Improving an antibody Fv against an actinomycete glutaredoxin

The target is a glutaredoxin family protein from Actinomycetota. The starting antibody sits on a site where a helical stretch meets neighboring strands, with hydrophobic side chains exposed among charged ones. All structures and binding effects here are computed, not measured, and may be mistaken.

Target sequence: MDVVDDVVDTREPEIVMYGADWCGDCLRAKSFLNERDIAFAYVDLVAHPEFMAAVMDRNQGARRIPVIVFPDGSHLTEPSNIDLAAKLDEMADAPGSP

Starting Fv: VH: EVQLEESGPELVKPGASVKISCKASGYSFTDAVFNWLRQKPGQGLEWIGWVFDDMTKYNEKFKDKATLTADTSSSIVYMHLSSLTSDDNAVYFCTRQYELVGLGYWGEGTLLTVSS VL: DILMTQTPLSLPVSLGDQASISCRSSQSLLSQTLLTFLEWYLQKPGQSPTLLIYKVSNRASGVPDRFSGSGSGTDFTLKISRVEAEDLGVYYCFQFTFSPSTFGAGTKLEVK

Computed backbone of the complex, before any changes:
Amino acid sequence: MDVVDDVVDTREPEIVMYGADWCGDCLRAKSFLNERDIAFAYVDLVAHPEFMAAVMDRNQGARRIPVIVFPDGSHLTEPSNIDLAAKLDEMADAPGSP
Amino acid sequence: EVQLEESGPELVKPGASVKISCKASGYSFTDAVFNWLRQKPGQGLEWIGWVFDDMTKYNEKFKDKATLTADTSSSIVYMHLSSLTSDDNAVYFCTRQYELVGLGYWGEGTLLTVSS
Amino acid sequence: DILMTQTPLSLPVSLGDQASISCRSSQSLLSQTLLTFLEWYLQKPGQSPTLLIYKVSNRASGVPDRFSGSGSGTDFTLKISRVEAEDLGVYYCFQFTFSPSTFGAGTKLEVK
Repeated sequence: MDVVDDVVDTREPEIVMYGADWCGDCLRAKSFLNERDIAFAYVDLVAHPEFMAAVMDRNQGARRIPVIVFPDGSHLTEPSNIDLAAKLDEMADAPGSP
Repeated sequence: EVQLEESGPELVKPGASVKISCKASGYSFTDAVFNWLRQKPGQGLEWIGWVFDDMTKYNEKFKDKATLTADTSSSIVYMHLSSLTSDDNAVYFCTRQYELVGLGYWGEGTLLTVSS
Repeated sequence: DILMTQTPLSLPVSLGDQASISCRSSQSLLSQTLLTFLEWYLQKPGQSPTLLIYKVSNRASGVPDRFSGSGSGTDFTLKISRVEAEDLGVYYCFQFTFSPSTFGAGTKLEVK
């Protein structure tokens, strides 16, 4: 693939994290993804409390954060860095990965 | 899929109050954010506010006009409109948010007519 | 409050034309979260609005690929590459990046 043809990718990140900056686990998960250069969209629940419904829908009604949704439609709730690493490694090994 | 059933048309006298309901049905019965919107005859759409369980957010324009409540166990939300005048003549829509779509699923609208 | 200015307010077309509708916000809709919550809706007479585009450029399920959304910051565009009769109606942009959520005034797409 010619790099010139794909120099700028303006598409939104496919990984979505729901979190809040007062949440230590949320800050840790953000740092982990940033350190590995993994792009993600961050849904700030302080600015958008209405998105707590999406968190609760994935957690059987519980308001547990962070929630990280992956392109395959799966999610992790309150994951450790080990859990995140395992999930990212799993996705890198999936068929069709460059 | 998810369907929103709004209560039927309302014909009320000036100065009265009305309570409009929006009932969600389908397999997505979890707590959800519901928006309320207004569309006056021949005009555009206005956002009134949202309700999520015991949380609400209001457009300041409607803060003294509308009160939003939810009965989460029955998947019904309500909008109470007070001190009605002919300026309140409109169709009122409810919506149920899903994923990152702000308004999501739409009700068919409730026509409110305040008689002169 | 964020004012959403749609242009044009009325857009007469012949069927088969390309159509372009602009929506401009009074301040940038780019938040620190890298998400811009901007949506496009079509309302046909006597009906509830239906979602066309969410998050600026993502087509909703069942929306034909002749619809595309683009833009960032303060300037957003909905394009229809080949207008069909079923596309006629009033188009609204809607933002909820910041509260209160606000709509544009609408663009009526109609036959010349």

Numbering is sequential along each chain, and antibody residues are labeled heavy or light. Each mutant is built on the incumbent, the best design so far, and compared with it.

The first mutant combines heavy W50K, heavy D53H and light T33V. Heavy W50 packs on target P49 and E50, heavy D53 grazes target R63, and light T33 hydrogen-bonds to the backbone of target Y42. Predicted engagement of the target wanes. The mutant cannot be placed reliably, perhaps because it gives up both an aromatic surface and a hydrogen-bonding hydroxyl.

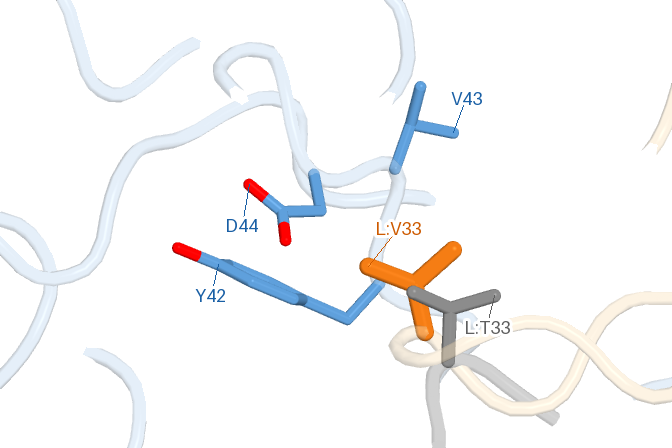
Light T33V, overlaid on the earlier pose near target Y42, V43 and D44, with the old side chain gray, the new one orange and the target blue. In every panel, a dashed line is a polar contact in that particular model; the text counts only contacts that most of the models share.

Next come heavy V33Y and D53Q, where the valine rests on target E50 and the aspartate brushes target R63. Binding drops in the model. Again the pose is uncertain; tyrosine may be too bulky for the valine's place.

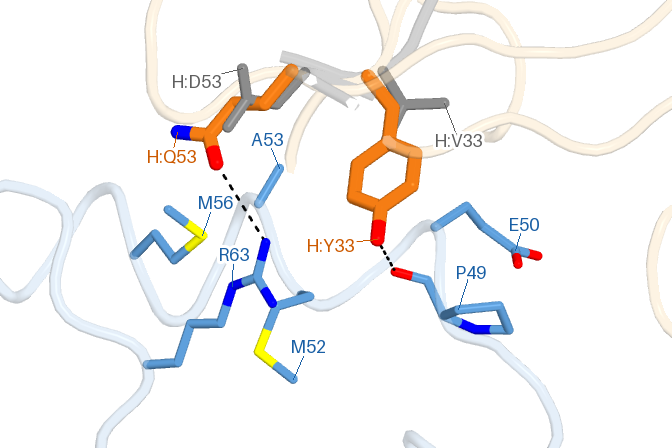
Heavy V33Y and D53Q with target P49, E50, M56 and R63.

Heavy D31I is paired with heavy Y98K. The aspartate, in CDR-H1, only skims target A53 and M56, and the tyrosine has no steady contact. This sequence is predicted to bind far more tightly and becomes the incumbent. Heavy I31 packs on target A53, M56 and D57, while heavy K98 finds no lasting partner. Hydrophobic bulk probably suits this helix face better than a negative charge beside target D57, though neither mutation is tested alone.

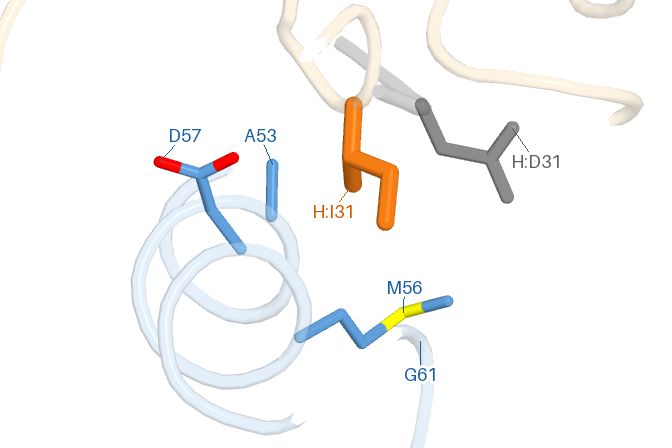
Heavy D31I with target A53, M56, D57 and G61.

Heavy F29R, F52Y and Q97W change residues that pack, respectively, on target D57, on target M52, A53 and M56, and on target F51. The computed verdict is much weaker binding. The arginine forms a salt bridge with target D57, but the pose shifts, the tyrosine misses target M52, and heavy I31 loses its packing. The new bridge apparently cannot repay those losses.

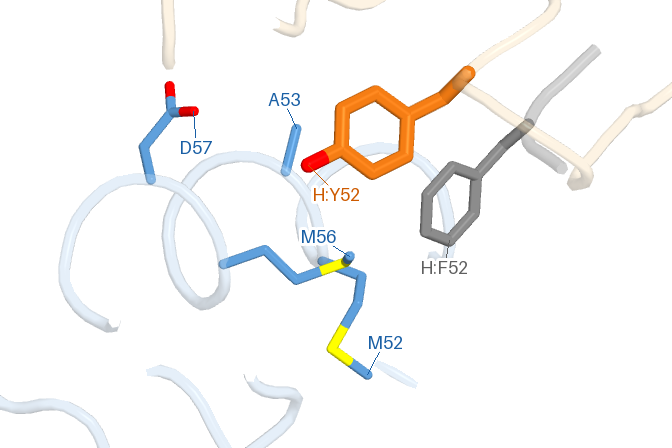
Heavy F52Y with target M52, A53, M56 and D57.

Heavy V33K, heavy Q97N and light L35D replace residues lying on target E50, F51 and V43, respectively. With them, the antibody is expected to bind far less tightly. No dependable pose emerges. Putting charges where nonpolar side chains packed plausibly costs too much, since a buried charge must shed water.

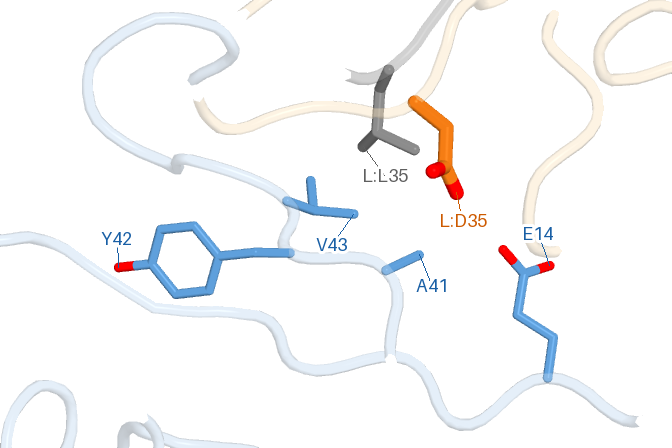
Light L35D, overlaid on the earlier pose near target A41, Y42 and V43.

The next mutant carries heavy F52M and light L35P. The phenylalanine, in CDR-H2, covers target M52, A53 and M56, and the leucine, in CDR-L1, meets target V43. Modelled engagement intensifies, making this the incumbent. Flexible methionine keeps the same helix partners. Proline hardly touches the target, but nearby light T33 gains backbone and side-chain hydrogen bonds with target D44, suggesting that proline reshapes the loop usefully.

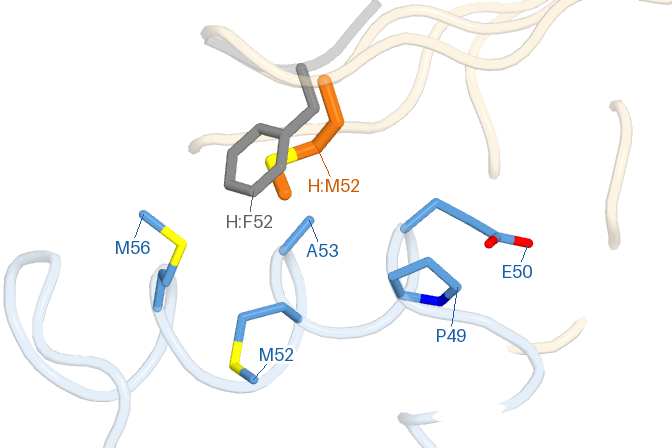
Heavy F52M with target M52, A53 and M56.

Heavy V33H and E99D come with light N58W. The valine touches target E50, the glutamate forms a salt bridge with target R58, and the asparagine has no steady partner. Binding falls, according to the model. Histidine and aspartate keep those contacts and tryptophan reaches target E14 and P71, but the pose moves. Heavy L100 leaves target F51 and heavy I31 leaves target A53, so peripheral gains seem to cost central packing.

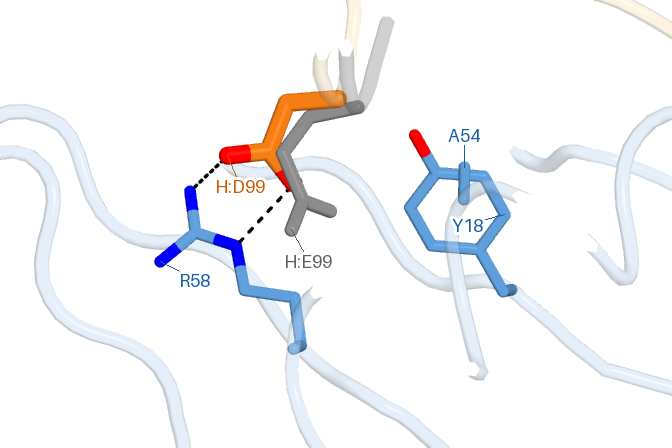
Heavy E99D near target Y18, A54 and R58, with the old antibody overlaid on the new pose.

Heavy T30Y and light L34I follow. The threonine packs on target D57, the leucine on target V43, D44 and H48. This sequence is predicted to bind more loosely. Tyrosine barely reaches target D57. Isoleucine keeps the leucine's partners, yet light T33 loses a hydrogen bond to target D44, perhaps because branching near the backbone disturbs the loop.

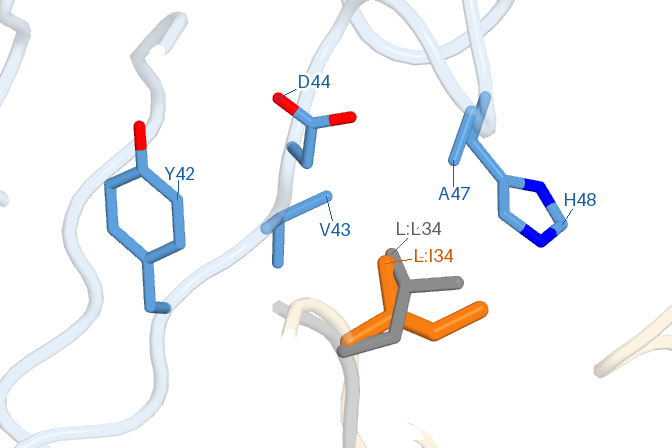
Light L34I with target V43, D44 and H48.

Heavy I31M is combined with light Y54E and N58E. The isoleucine lies on target A53 and M56, while neither light residue makes steady contact. The prediction is a large weakening. Methionine retains that packing and adds target D57, but light E58 lands near target E12, and light K55 loses a salt bridge with target E14. Repulsion from this acidic loop is a likely cause.

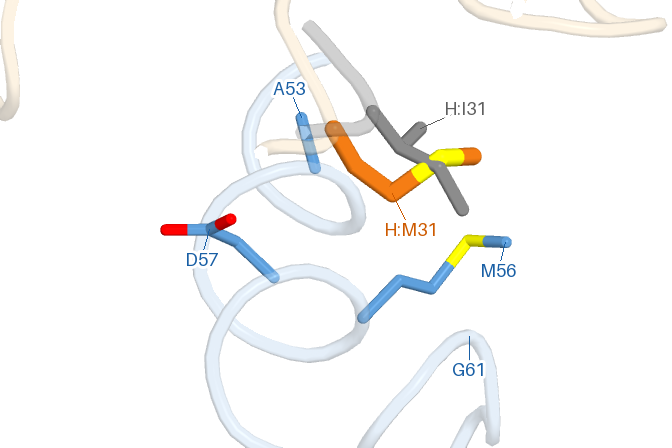
Heavy I31M with target A53, M56 and D57.

Heavy I31S, heavy M52F and light L34G alter both the residues packing around target A53 and M56 and the leucine on target V43, D44 and H48. The antibody is expected to bind much less tightly. Serine and glycine scarcely reach the target, phenylalanine misses target M52, and the pose shifts. The small side chains probably leave hydrophobic surface uncovered.

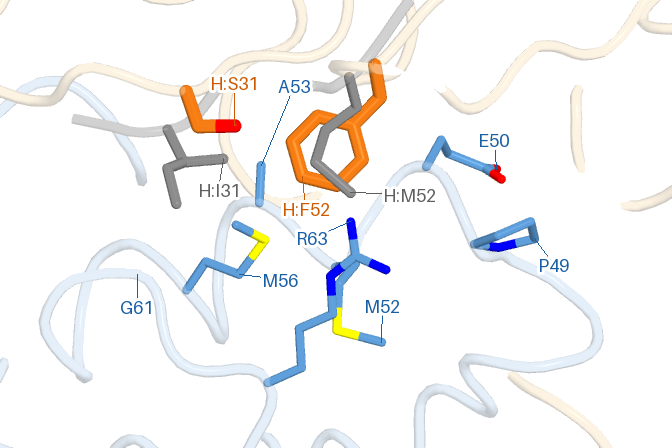
Heavy M52F and I31S with target M52, A53 and M56.

Heavy Q97R joins light F37L and Y54F. The glutamine and phenylalanine both contact target F51; the tyrosine, a framework residue, has no steady contact. Predicted engagement strengthens, and this mutant becomes the incumbent. In a shifted pose, leucine stays on target F51, arginine only grazes it, and light F54 packs on target T10 and P13. Heavy K98 now hydrogen-bonds to the backbone of target V8, and heavy I31 to target D57. The gain may come from extending onto the target's N-terminal segment, but no single mutation can be credited.

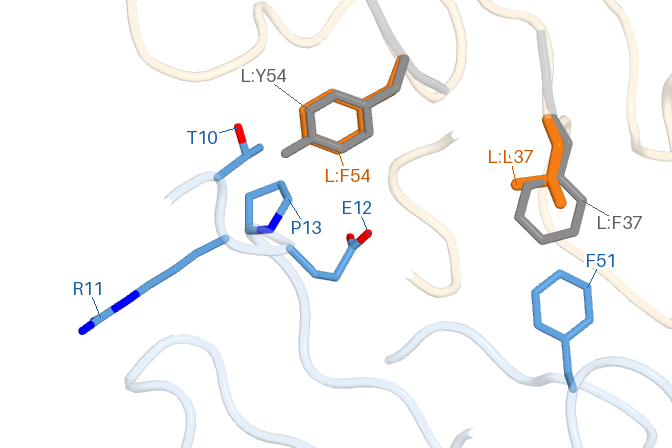
Light Y54F and F37L near target T10, P13 and F51, with the old antibody overlaid on the new pose.

Heavy L100I and G104V both lie in CDR-H3, where the leucine packs on target V16, V43 and F51 and the glycine skims target V7. Binding holds about steady in the model, so the incumbent stays. Isoleucine trades target V43 for E12, and valine packs on target V7 and V8. The added contacts bring no evident benefit.

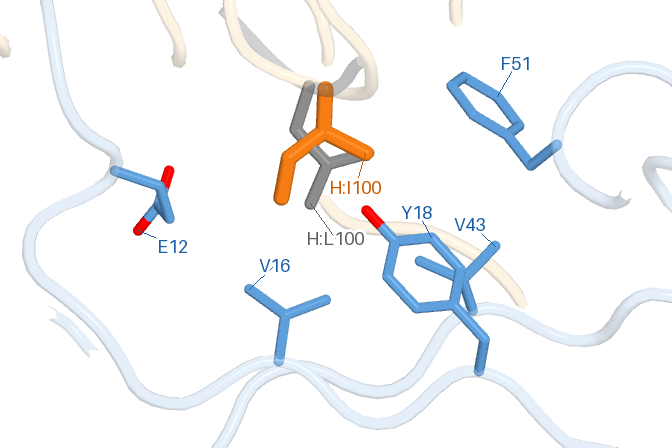
Heavy L100I with target E12, V16, V43 and F51.

Heavy V33I and L100R change the valine on target E50 and that same CDR-H3 leucine. The sequence is predicted to bind far more loosely. Isoleucine adds target F51, and arginine forms salt bridges with target E12 and E14, but heavy K98 and light T33 lose hydrogen bonds to the target's backbone. A long, charged side chain probably fits this hydrophobic patch poorly, even with acids nearby.

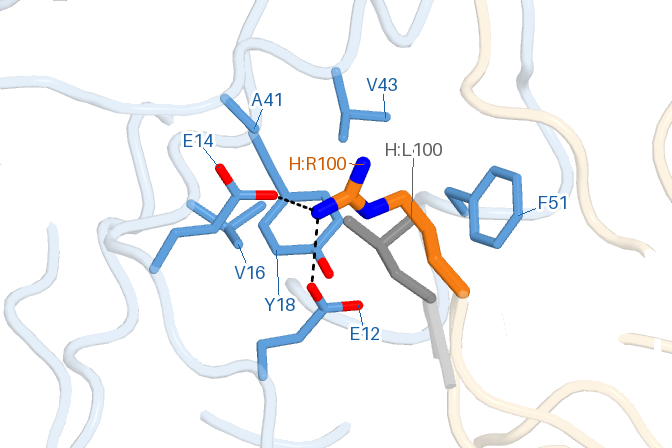
Heavy L100R with target E12, E14, V16 and F51.

Heavy M52F, heavy K98Y and light L37F restore starting residues. The methionine lies on the target helix, the lysine bonds to the backbone of target V8 and T10, and the leucine touches target F51. Computed binding is greatly weakened. Both phenylalanines still pack, but tyrosine loses the lysine's hydrogen bonds, which suggests that heavy K98 matters in this pose.

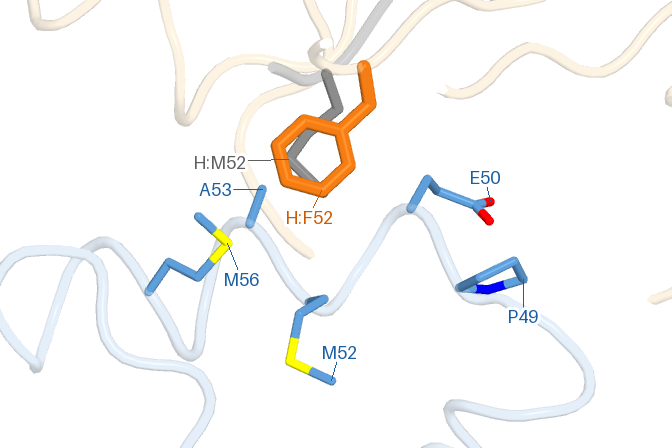
Heavy M52F with target E50, M52, A53 and M56.

Heavy V33T, heavy L100R and light T33V replace the valine on target E50, the leucine on target V16, V43 and F51, and a threonine hydrogen-bonded to target D44 and H48. The antibody is expected to bind far less tightly. No reliable pose is found, consistent with the earlier mutants carrying heavy L100R or light T33V.

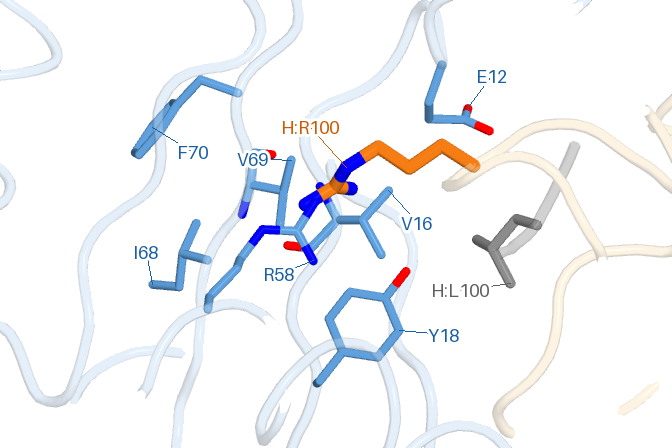
Heavy L100R, overlaid on the earlier pose near target E12, V16 and Y18.

The best design carries heavy D31I, F52M, Q97R and Y98K with light L35P, F37L and Y54F. It is predicted to bind far better than the start, with a confidently modelled interface.

Final Fv: VH: EVQLEESGPELVKPGASVKISCKASGYSFTIAVFNWLRQKPGQGLEWIGWVMDDMTKYNEKFKDKATLTADTSSSIVYMHLSSLTSDDNAVYFCTRRKELVGLGYWGEGTLLTVSS VL: DILMTQTPLSLPVSLGDQASISCRSSQSLLSQTLPTLLEWYLQKPGQSPTLLIFKVSNRASGVPDRFSGSGSGTDFTLKISRVEAEDLGVYYCFQFTFSPSTFGAGTKLEVK

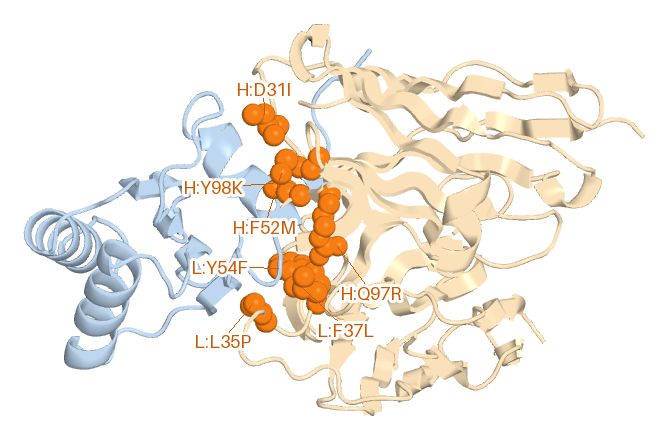
The final complex, with the target pale blue, the antibody pale orange and the changed side chains as orange spheres.

For this target, the predictions favor a hydrophobic center: heavy I31 and M52 on the helix around target A53 and M56, heavy L100 and light L34 on target V43 and F51, and light L37 on target F51. At the edges, they favor light F54 on target T10 and P13, heavy K98 and light T33 for hydrogen bonds, and heavy E99 and light K55 for salt bridges with target R58 and the E12 and E14 pair.

They disfavor charge at heavy 100, tiny side chains at heavy 31 and light 34, acids near target E12, and replacing heavy V33 or light T33, although each was tested only alongside other mutations. New salt bridges appear not to help when existing packing or backbone hydrogen bonds are lost.